Designing a minibinder against a Thermus DUF4143 domain-containing protein

The target was a DUF4143 domain-containing protein from Thermus.

Target sequence: MDLYLLRRLPPLEAHVGKRLIRSPKLYLRDSGLVHALLHIPDLEALLAHPVVGASYEGFVVENLLRVLPEGGEAFFYRTRAGAEVDLVLSLPGGRMVAVEVKRSLAPKPSRGFLEAIGDLAPQAAYVVYPGKEAFPLGRGVWATPLKALMENVGRGA

Starting binder sequence: SLGENLLEFHRNLYLDIVFALRREGGASPRRARRIARRFVLAAFRYISSAFDIDASDDELDDVFDAADQ

Co-folded model of the target and the binder:
């Protein structure tokens, strides 16, 4: 049974890569999470559990999906070589946007994200973070607030 | 609004955690709800603070109460 924490996204390479589907799924049937919730009384220790990062990422993804223009689609991209983007948006007009999510106020794009940008050559690449200002991270990647990216994606056409 | 989206997201997270605690963890309904409320409130506060979202604990409590009906 699939649980809510992460939306199940199709792979970007659905036209090529259905044989090699790698889905970034979080299943709450994971006995580690259930065990932690039942047995760890310290809420601060529980909030350090990896599921909190997954819920933060899930919130970001859900908000971006809510503002997708008609015809917009969302995918993940992952290769055996370590390239990865957990969210790739395909917008009207053939515009591709790669998105990574970080919790740091001083975010850096991951090596896997930079490799994926090289593979995909998206029209735009963002790291969503909890700050208030957009700024460049180098290599054509921008740190952005969630709201600002939602406005950008919603204009999509 | 981000506030409405935050509340809906945490409603769904709450229901998923209650379900997992009951089905996979064997917890009673009452215990599952108590544990889920505590965790989801903490996650809600973290995300609300991270994105500076105007949503209150009372609004989340109302969401929990409605979900439990």

All structures and binding outcomes described here were predicted by computation, and none was measured.

1. The mutation N12R left predicted binding about the same. In the starting design, Asn12 on the binder's first helix had no consistent contact with the target, and the longer arginine only grazed target Glu62. Opposite charges can pair, but no salt bridge formed here, and the existing one between binder Glu8 and target Arg66 was lost. The starting design remained the parent, the best design so far and the basis for the next variant.

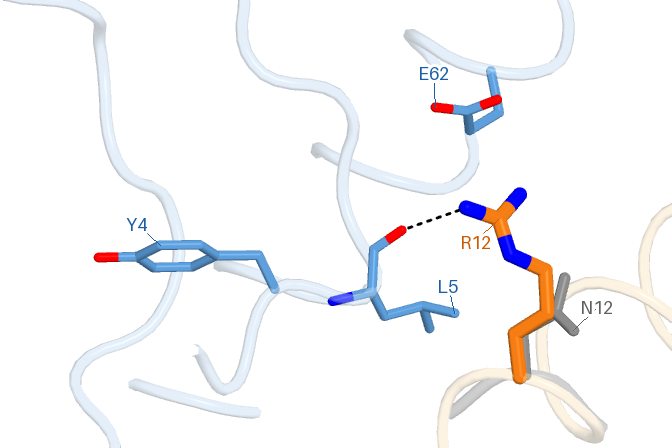
Close-up of N12R, with the old side chain in gray, the new one in orange, and target Tyr4, Leu5 and Glu62 in blue. In every panel, a dashed line is a polar contact in that particular model; the description keeps to bonds found in a majority of the models.

2. The L21V variant scored level with the parent. Leu21, on the binder's first helix, had rested against target Leu37 and Leu38, whereas the shorter valine only skimmed these residues and target Val34. Loosening this hydrophobic contact had no clear cost, which suggested that a close fit here was not essential. The mutation was not kept.

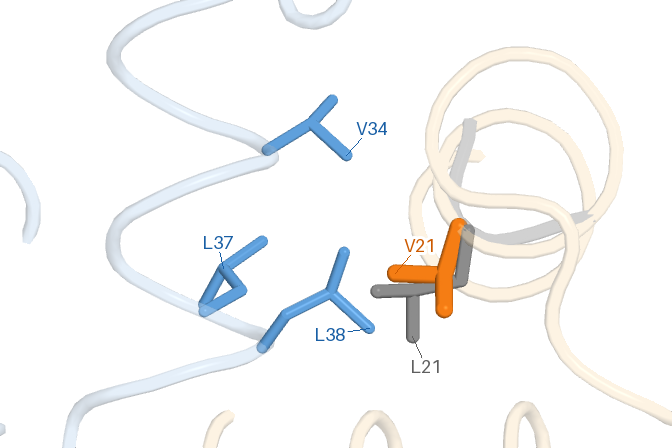
L21V is shown beside target Val34, Leu37 and Leu38.

3. For F19R, the predicted effect was neutral. Phe19 on the binder's first helix had packed against target Met1, which arginine scarcely reached. Since a large aromatic group could give way to a charged one, the Met1 contact probably contributed little. The parent was unchanged.

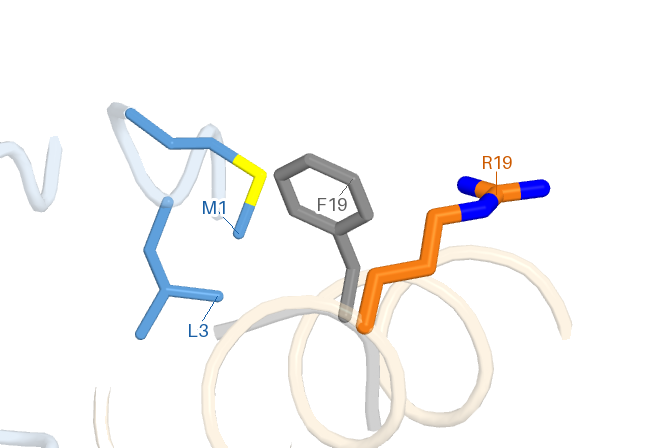
F19R is shown with target Met1 and Leu3.

4. R31E was predicted to bind about as well as the parent. Arg31, on the binder's second helix, had donated a hydrogen bond to the backbone of target Leu38. Glutamate cannot act as that donor and found no lasting partner. The bond appeared dispensable, perhaps because water could replace it, and the mutation was not carried forward.

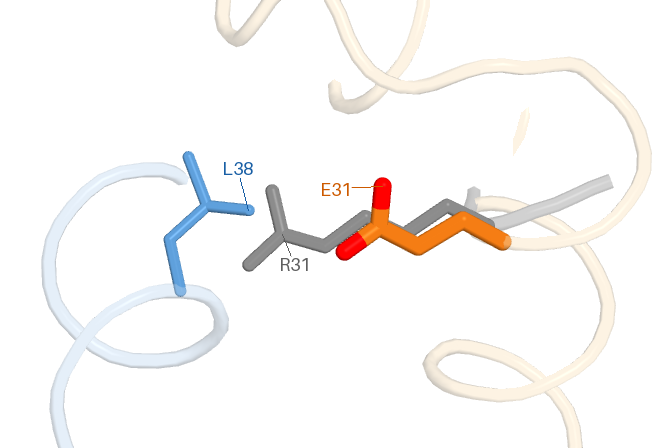
R31E is shown with target Leu38.

5. The F9L variant scored below the parent. Phe9 on the binder's first helix had lain across target Ser55, Gly58, Phe59 and Glu62. Of these, leucine kept only Phe59, although it added packing and a backbone hydrogen bond with target Tyr4. A flat ring may suit this stretch of target helix, where glycine leaves the backbone exposed, better than a branched side chain does. The binder kept Phe9.

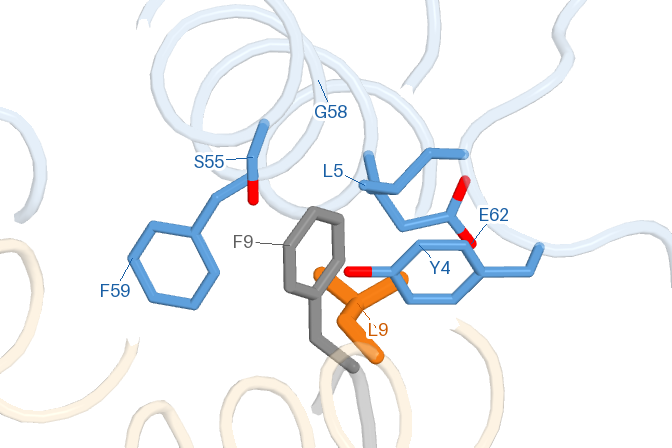
F9L is shown among target Tyr4, Ser55, Gly58, Phe59 and Glu62.

6. I47Q had a negative predicted effect. Ile47 on the binder's second helix had sat against the aromatic target residues Tyr56 and Phe59. Glutamine retained Tyr56 and formed hydrogen bonds to the side chain and backbone of target Ser55, but gave up Phe59. Elsewhere, binder Phe51 lost contact with target Pro130. The new bonds may not have repaid the cost of stripping water from an amide pressed into the interface, and the variant was set aside.

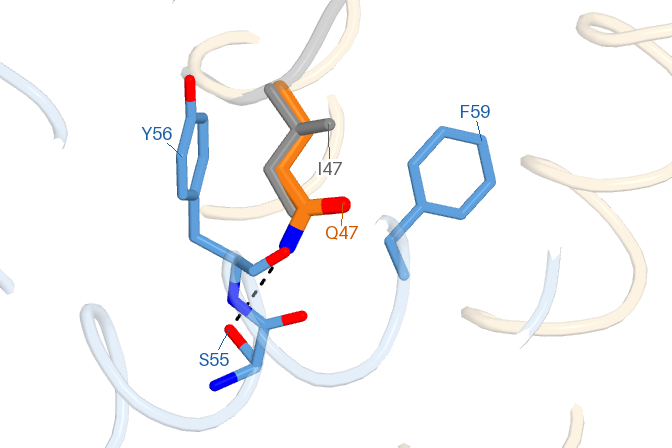
I47Q is shown next to target Ser55, Tyr56 and Phe59.

7. With L21I, predicted binding was essentially unchanged. Like valine before it, isoleucine replaced leucine's packing with only glancing contact on target Val34, Leu37 and Leu38. Both substitutes branch close to the backbone, and together they suggested that this position tolerated several aliphatic shapes. Leu21 stayed in the binder.

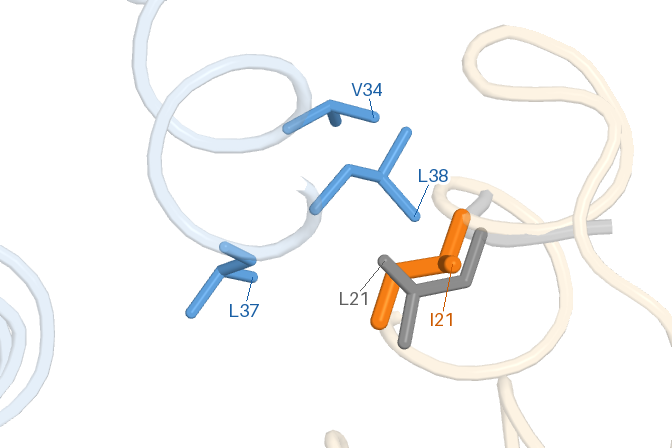
L21I is shown alongside target Val34, Leu37 and Leu38.

8. The variant combining F9Y, F19R, G25A and A42V scored above the parent. Binder Tyr9 kept the ring against target Gly58, Phe59 and Glu62, while its hydroxyl added hydrogen bonds to the backbone of target Leu5 and Ser55. On the second helix, binder Val42 kept alanine's contacts with target Leu43 and Leu47 and also reached target Leu46. Binder Arg19 lost the contact with target Met1, and binder Ala25, like the glycine it replaced, only brushed target Val34 and Leu38. The added bonds and fuller hydrophobic packing were both plausible contributors, but no single mutation could be credited. All four were carried forward in the new parent.

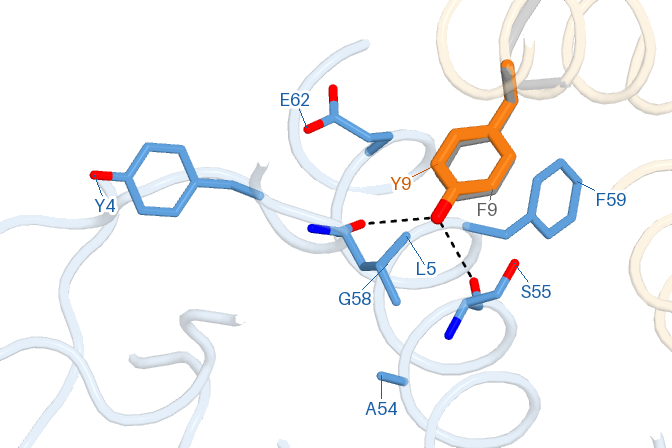
F9Y is shown with target Leu5, Ser55, Gly58, Phe59 and Glu62.

9. L2N was predicted to bind far worse than this parent. Leu2, at the start of the binder's first helix, had packed against target Met150, while asparagine made no stable contact. Methionine offers a flexible, nonpolar surface that suits leucine much better than a small amide. The size of the drop suggested that this contact helped anchor the end of the helix, and the leucine was retained.

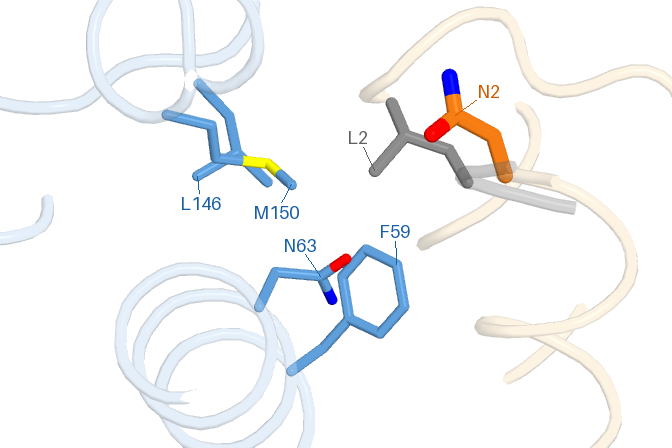
L2N is shown with target Phe59, Asn63, Leu146 and Met150.

10. I47N scored about the same as the parent and was not adopted. Where isoleucine had packed against target Tyr56 and Phe59, asparagine made only faint contact with them and with target Ser55. Lost packing alone was therefore an unlikely explanation for the earlier I47Q result. The shorter amide may have avoided being buried, but the parents differed, and the contacts did not settle the matter.

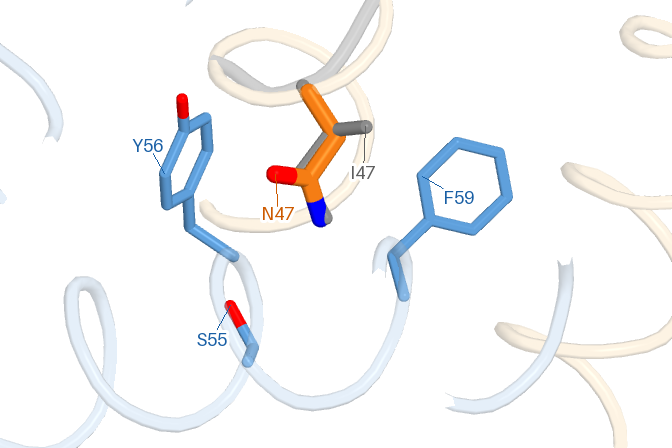
I47N is shown beside target Ser55, Tyr56 and Phe59.

11. For I53D, the predicted effect was strongly negative. Ile53, in the loop after the binder's second helix, had leaned on target Phe59, and aspartate made no consistent contact with the target. A likely reason for the drop was that the mutation removed nonpolar cover from the ring and brought a charge close to a hydrophobic patch. The parent kept its isoleucine.

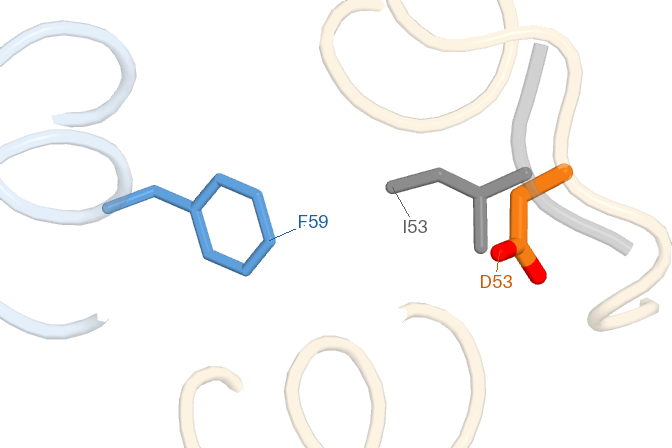
I53D is shown with target Phe59.

12. The F51Y variant was predicted to bind worse. Phe51, at the end of the binder's second helix, had nestled among target Tyr56, Phe59, Val60, Pro130 and Leu146. Tyrosine kept most of this packing and formed a hydrogen bond to target Tyr56, but lost target Phe59. This largely nonpolar pocket seemed to accommodate a hydroxyl poorly, even with a bonding partner available, so phenylalanine remained.

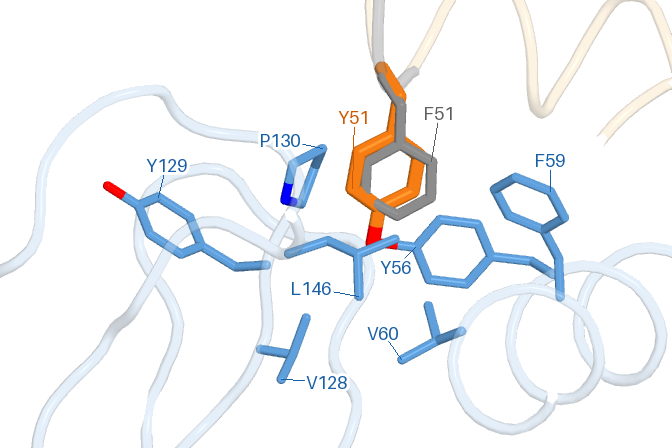
F51Y is shown among target Tyr56, Phe59, Val60, Pro130 and Leu146.

13. Together, R23K, A43Y, Y46L and D52Y scored far below the parent. Beforehand, binder Arg23 and Ala43 had lightly touched target Met1 and Ser55, respectively. Binder Tyr46 had packed against target Val52, Tyr56 and Arg103, with a hydrogen bond to the arginine, and binder Asp52 in the loop had formed a salt bridge with target Lys132. The variant could not be placed reliably on the target, so its new contacts were unknown. Crowding at binder position 43 and the loss of polar partners were possible causes, but could not be separated. None of the mutations was kept.

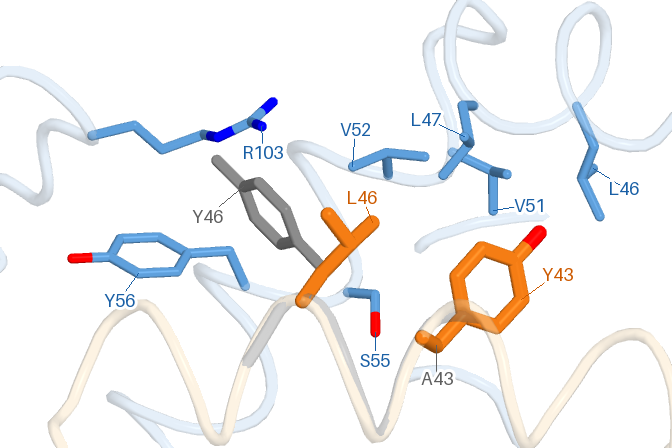
Y46L and A43Y are shown with target Val52, Ser55, Tyr56 and Arg103.

14. The combination of A20M, R38Y, A50I and I53V had a large negative predicted effect. Binder Met20 traded alanine's contact with target Asp30 for target Leu3, Leu33 and Val34. On the second helix, binder Tyr38 bonded to the backbone of target Leu43, where arginine had bonded to that of Pro41, and binder Ile50 reached target Pro130 as well as Tyr56. However, binder Val53 fell short of target Phe59. Binder Tyr46, Phe51 and Asp52 also lost their respective contacts with target Tyr56, Pro130 and Lys132. The added bulk may have displaced established interactions, although no mutation could be singled out, and the parent stood.

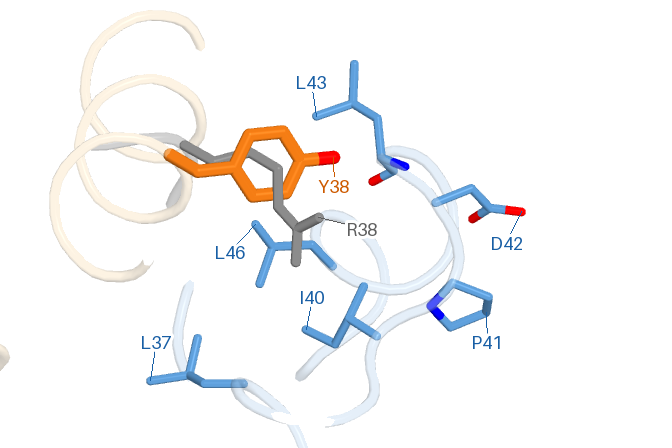
R38Y is shown near target Pro41, Asp42, Leu43 and Leu46.

15. A43D was predicted to bind better than the parent. Ala43 on the binder's second helix had made only slight contact with target Ser55. Aspartate formed hydrogen bonds to the backbone of target Gly53, Ala54 and Ser55, and to the serine side chain. These residues lie where a target loop enters a helix, a place where free backbone NH groups often welcome a carboxylate, so the aspartate probably capped that helix. Binder Tyr9 meanwhile exchanged its bond to the target Ser55 backbone for packing on that residue. This variant became the parent.

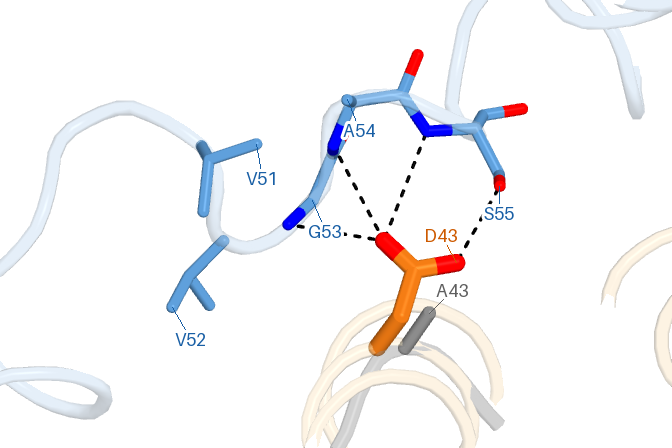
A43D is shown with target Gly53, Ala54 and Ser55.

16. The predicted effect of Y9H was positive. In the parent, binder Tyr9 had packed against target Ser55, Gly58, Phe59 and Glu62. Histidine packed against target Leu6, Ser55 and Phe59, and formed hydrogen bonds to the side chains of target Ser55 and Glu62. Its smaller ring can both donate and accept such bonds, which may have matched these polar neighbours while preserving a flat packing face. The mutation was carried forward.

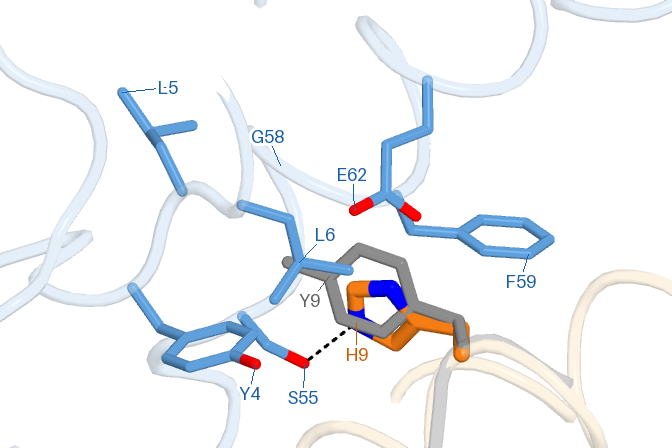
Y9H is shown among target Leu6, Ser55, Gly58, Phe59 and Glu62.

17. I17L made no clear difference to predicted binding. At this position on the binder's first helix, isoleucine and leucine both lay against target Leu33 and Leu37. The two have the same size and similar hydrophobicity, and the patch seemed indifferent to where they branched. The parent retained Ile17.

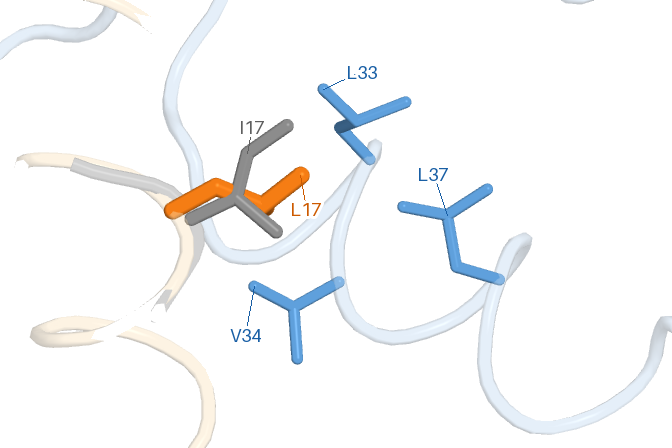
I17L is shown beside target Leu33, Val34 and Leu37.

18. The D43E variant scored below the parent. Glutamate preserved aspartate's hydrogen bonds to target Gly53, Ala54 and Ser55 and added packing on target Val52, so its own contacts did not explain the decline. Nearby, however, binder His9 lost its bond and packing with target Ser55, and binder Leu13 lost contact with target Tyr4. Fitting the longer side chain to the same site may have shifted the first helix. Aspartate was kept.

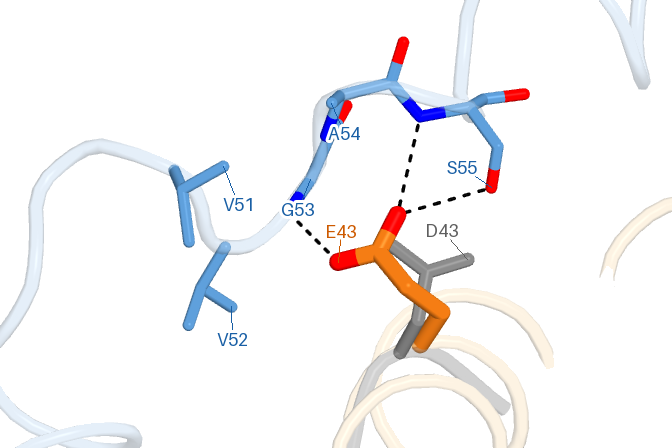
D43E is shown with target Val52, Gly53, Ala54 and Ser55.

19. V42M had a neutral predicted effect. Binder Val42 had packed against target Leu46, Leu47 and Val52, whereas methionine lay against target Asp42 and Leu46. Binder Tyr46 picked up the contact with target Leu47, and binder His9 lost its bond to target Glu62 while gaining one to the target Ser55 backbone. These gains and losses may have offset one another, and the parent was unchanged.

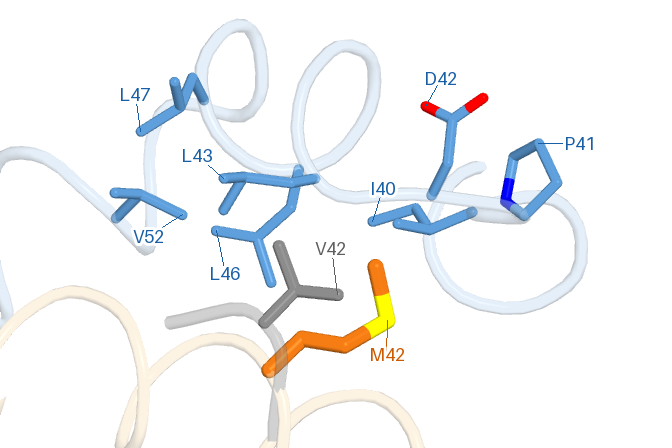
V42M is shown near target Asp42, Leu46, Leu47 and Val52.

The best design overall was variant 16, which differed from the start by F9H, F19R, G25A, A42V and A43D. It was predicted to bind far better than the starting design, and its interface was modelled with confidence.

Final binder sequence: SLGENLLEHHRNLYLDIVRALRREAGASPRRARRIARRFVLVDFRYISSAFDIDASDDELDDVFDAADQ

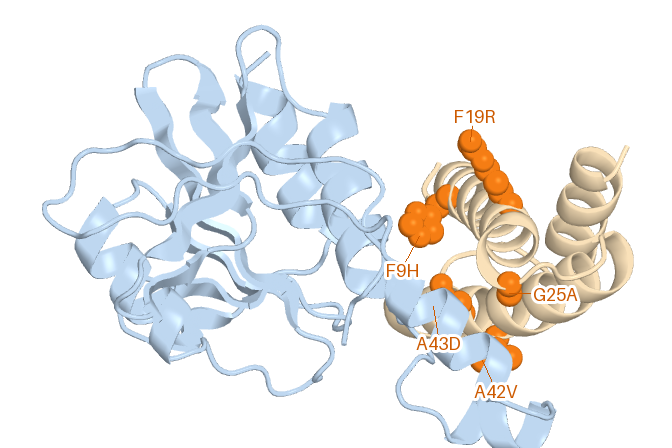
The final complex is shown with the target in pale blue, the binder in pale orange, and the side chains that differ from the start as orange spheres.

Against this target, the predictions favored nonpolar anchors combined with precisely placed polar groups. The anchors were binder Leu2 against target Met150, binder Phe51 in the pocket around target Tyr56, Phe59 and Pro130, and binder Ile53 against target Phe59. The clearest gains came near target Ser55. There, binder position 43 did best with aspartate, a short carboxylate facing the backbone at the start of a target helix, and binder position 9 did best with histidine, a flat ring able to bond to target Ser55 and Glu62.

The hydrophobic surface from target Leu33 to Leu47 was less demanding, accepting alternative nonpolar side chains at binder positions 17, 21 and 42. Binder positions 12, 19 and 31 tolerated changes in charge. Binder Tyr46 and Asp52 seemed worth preserving, although they were only ever changed alongside other residues.

The predictions disfavored added polarity at the binder's anchors, leucine at position 9, the longer glutamate at 43, and glutamine at 47, even though asparagine was tolerated there. Across the variants, a new hydrogen bond or a larger side chain did not by itself improve predicted binding, and seemed to help only when the important contacts around it survived.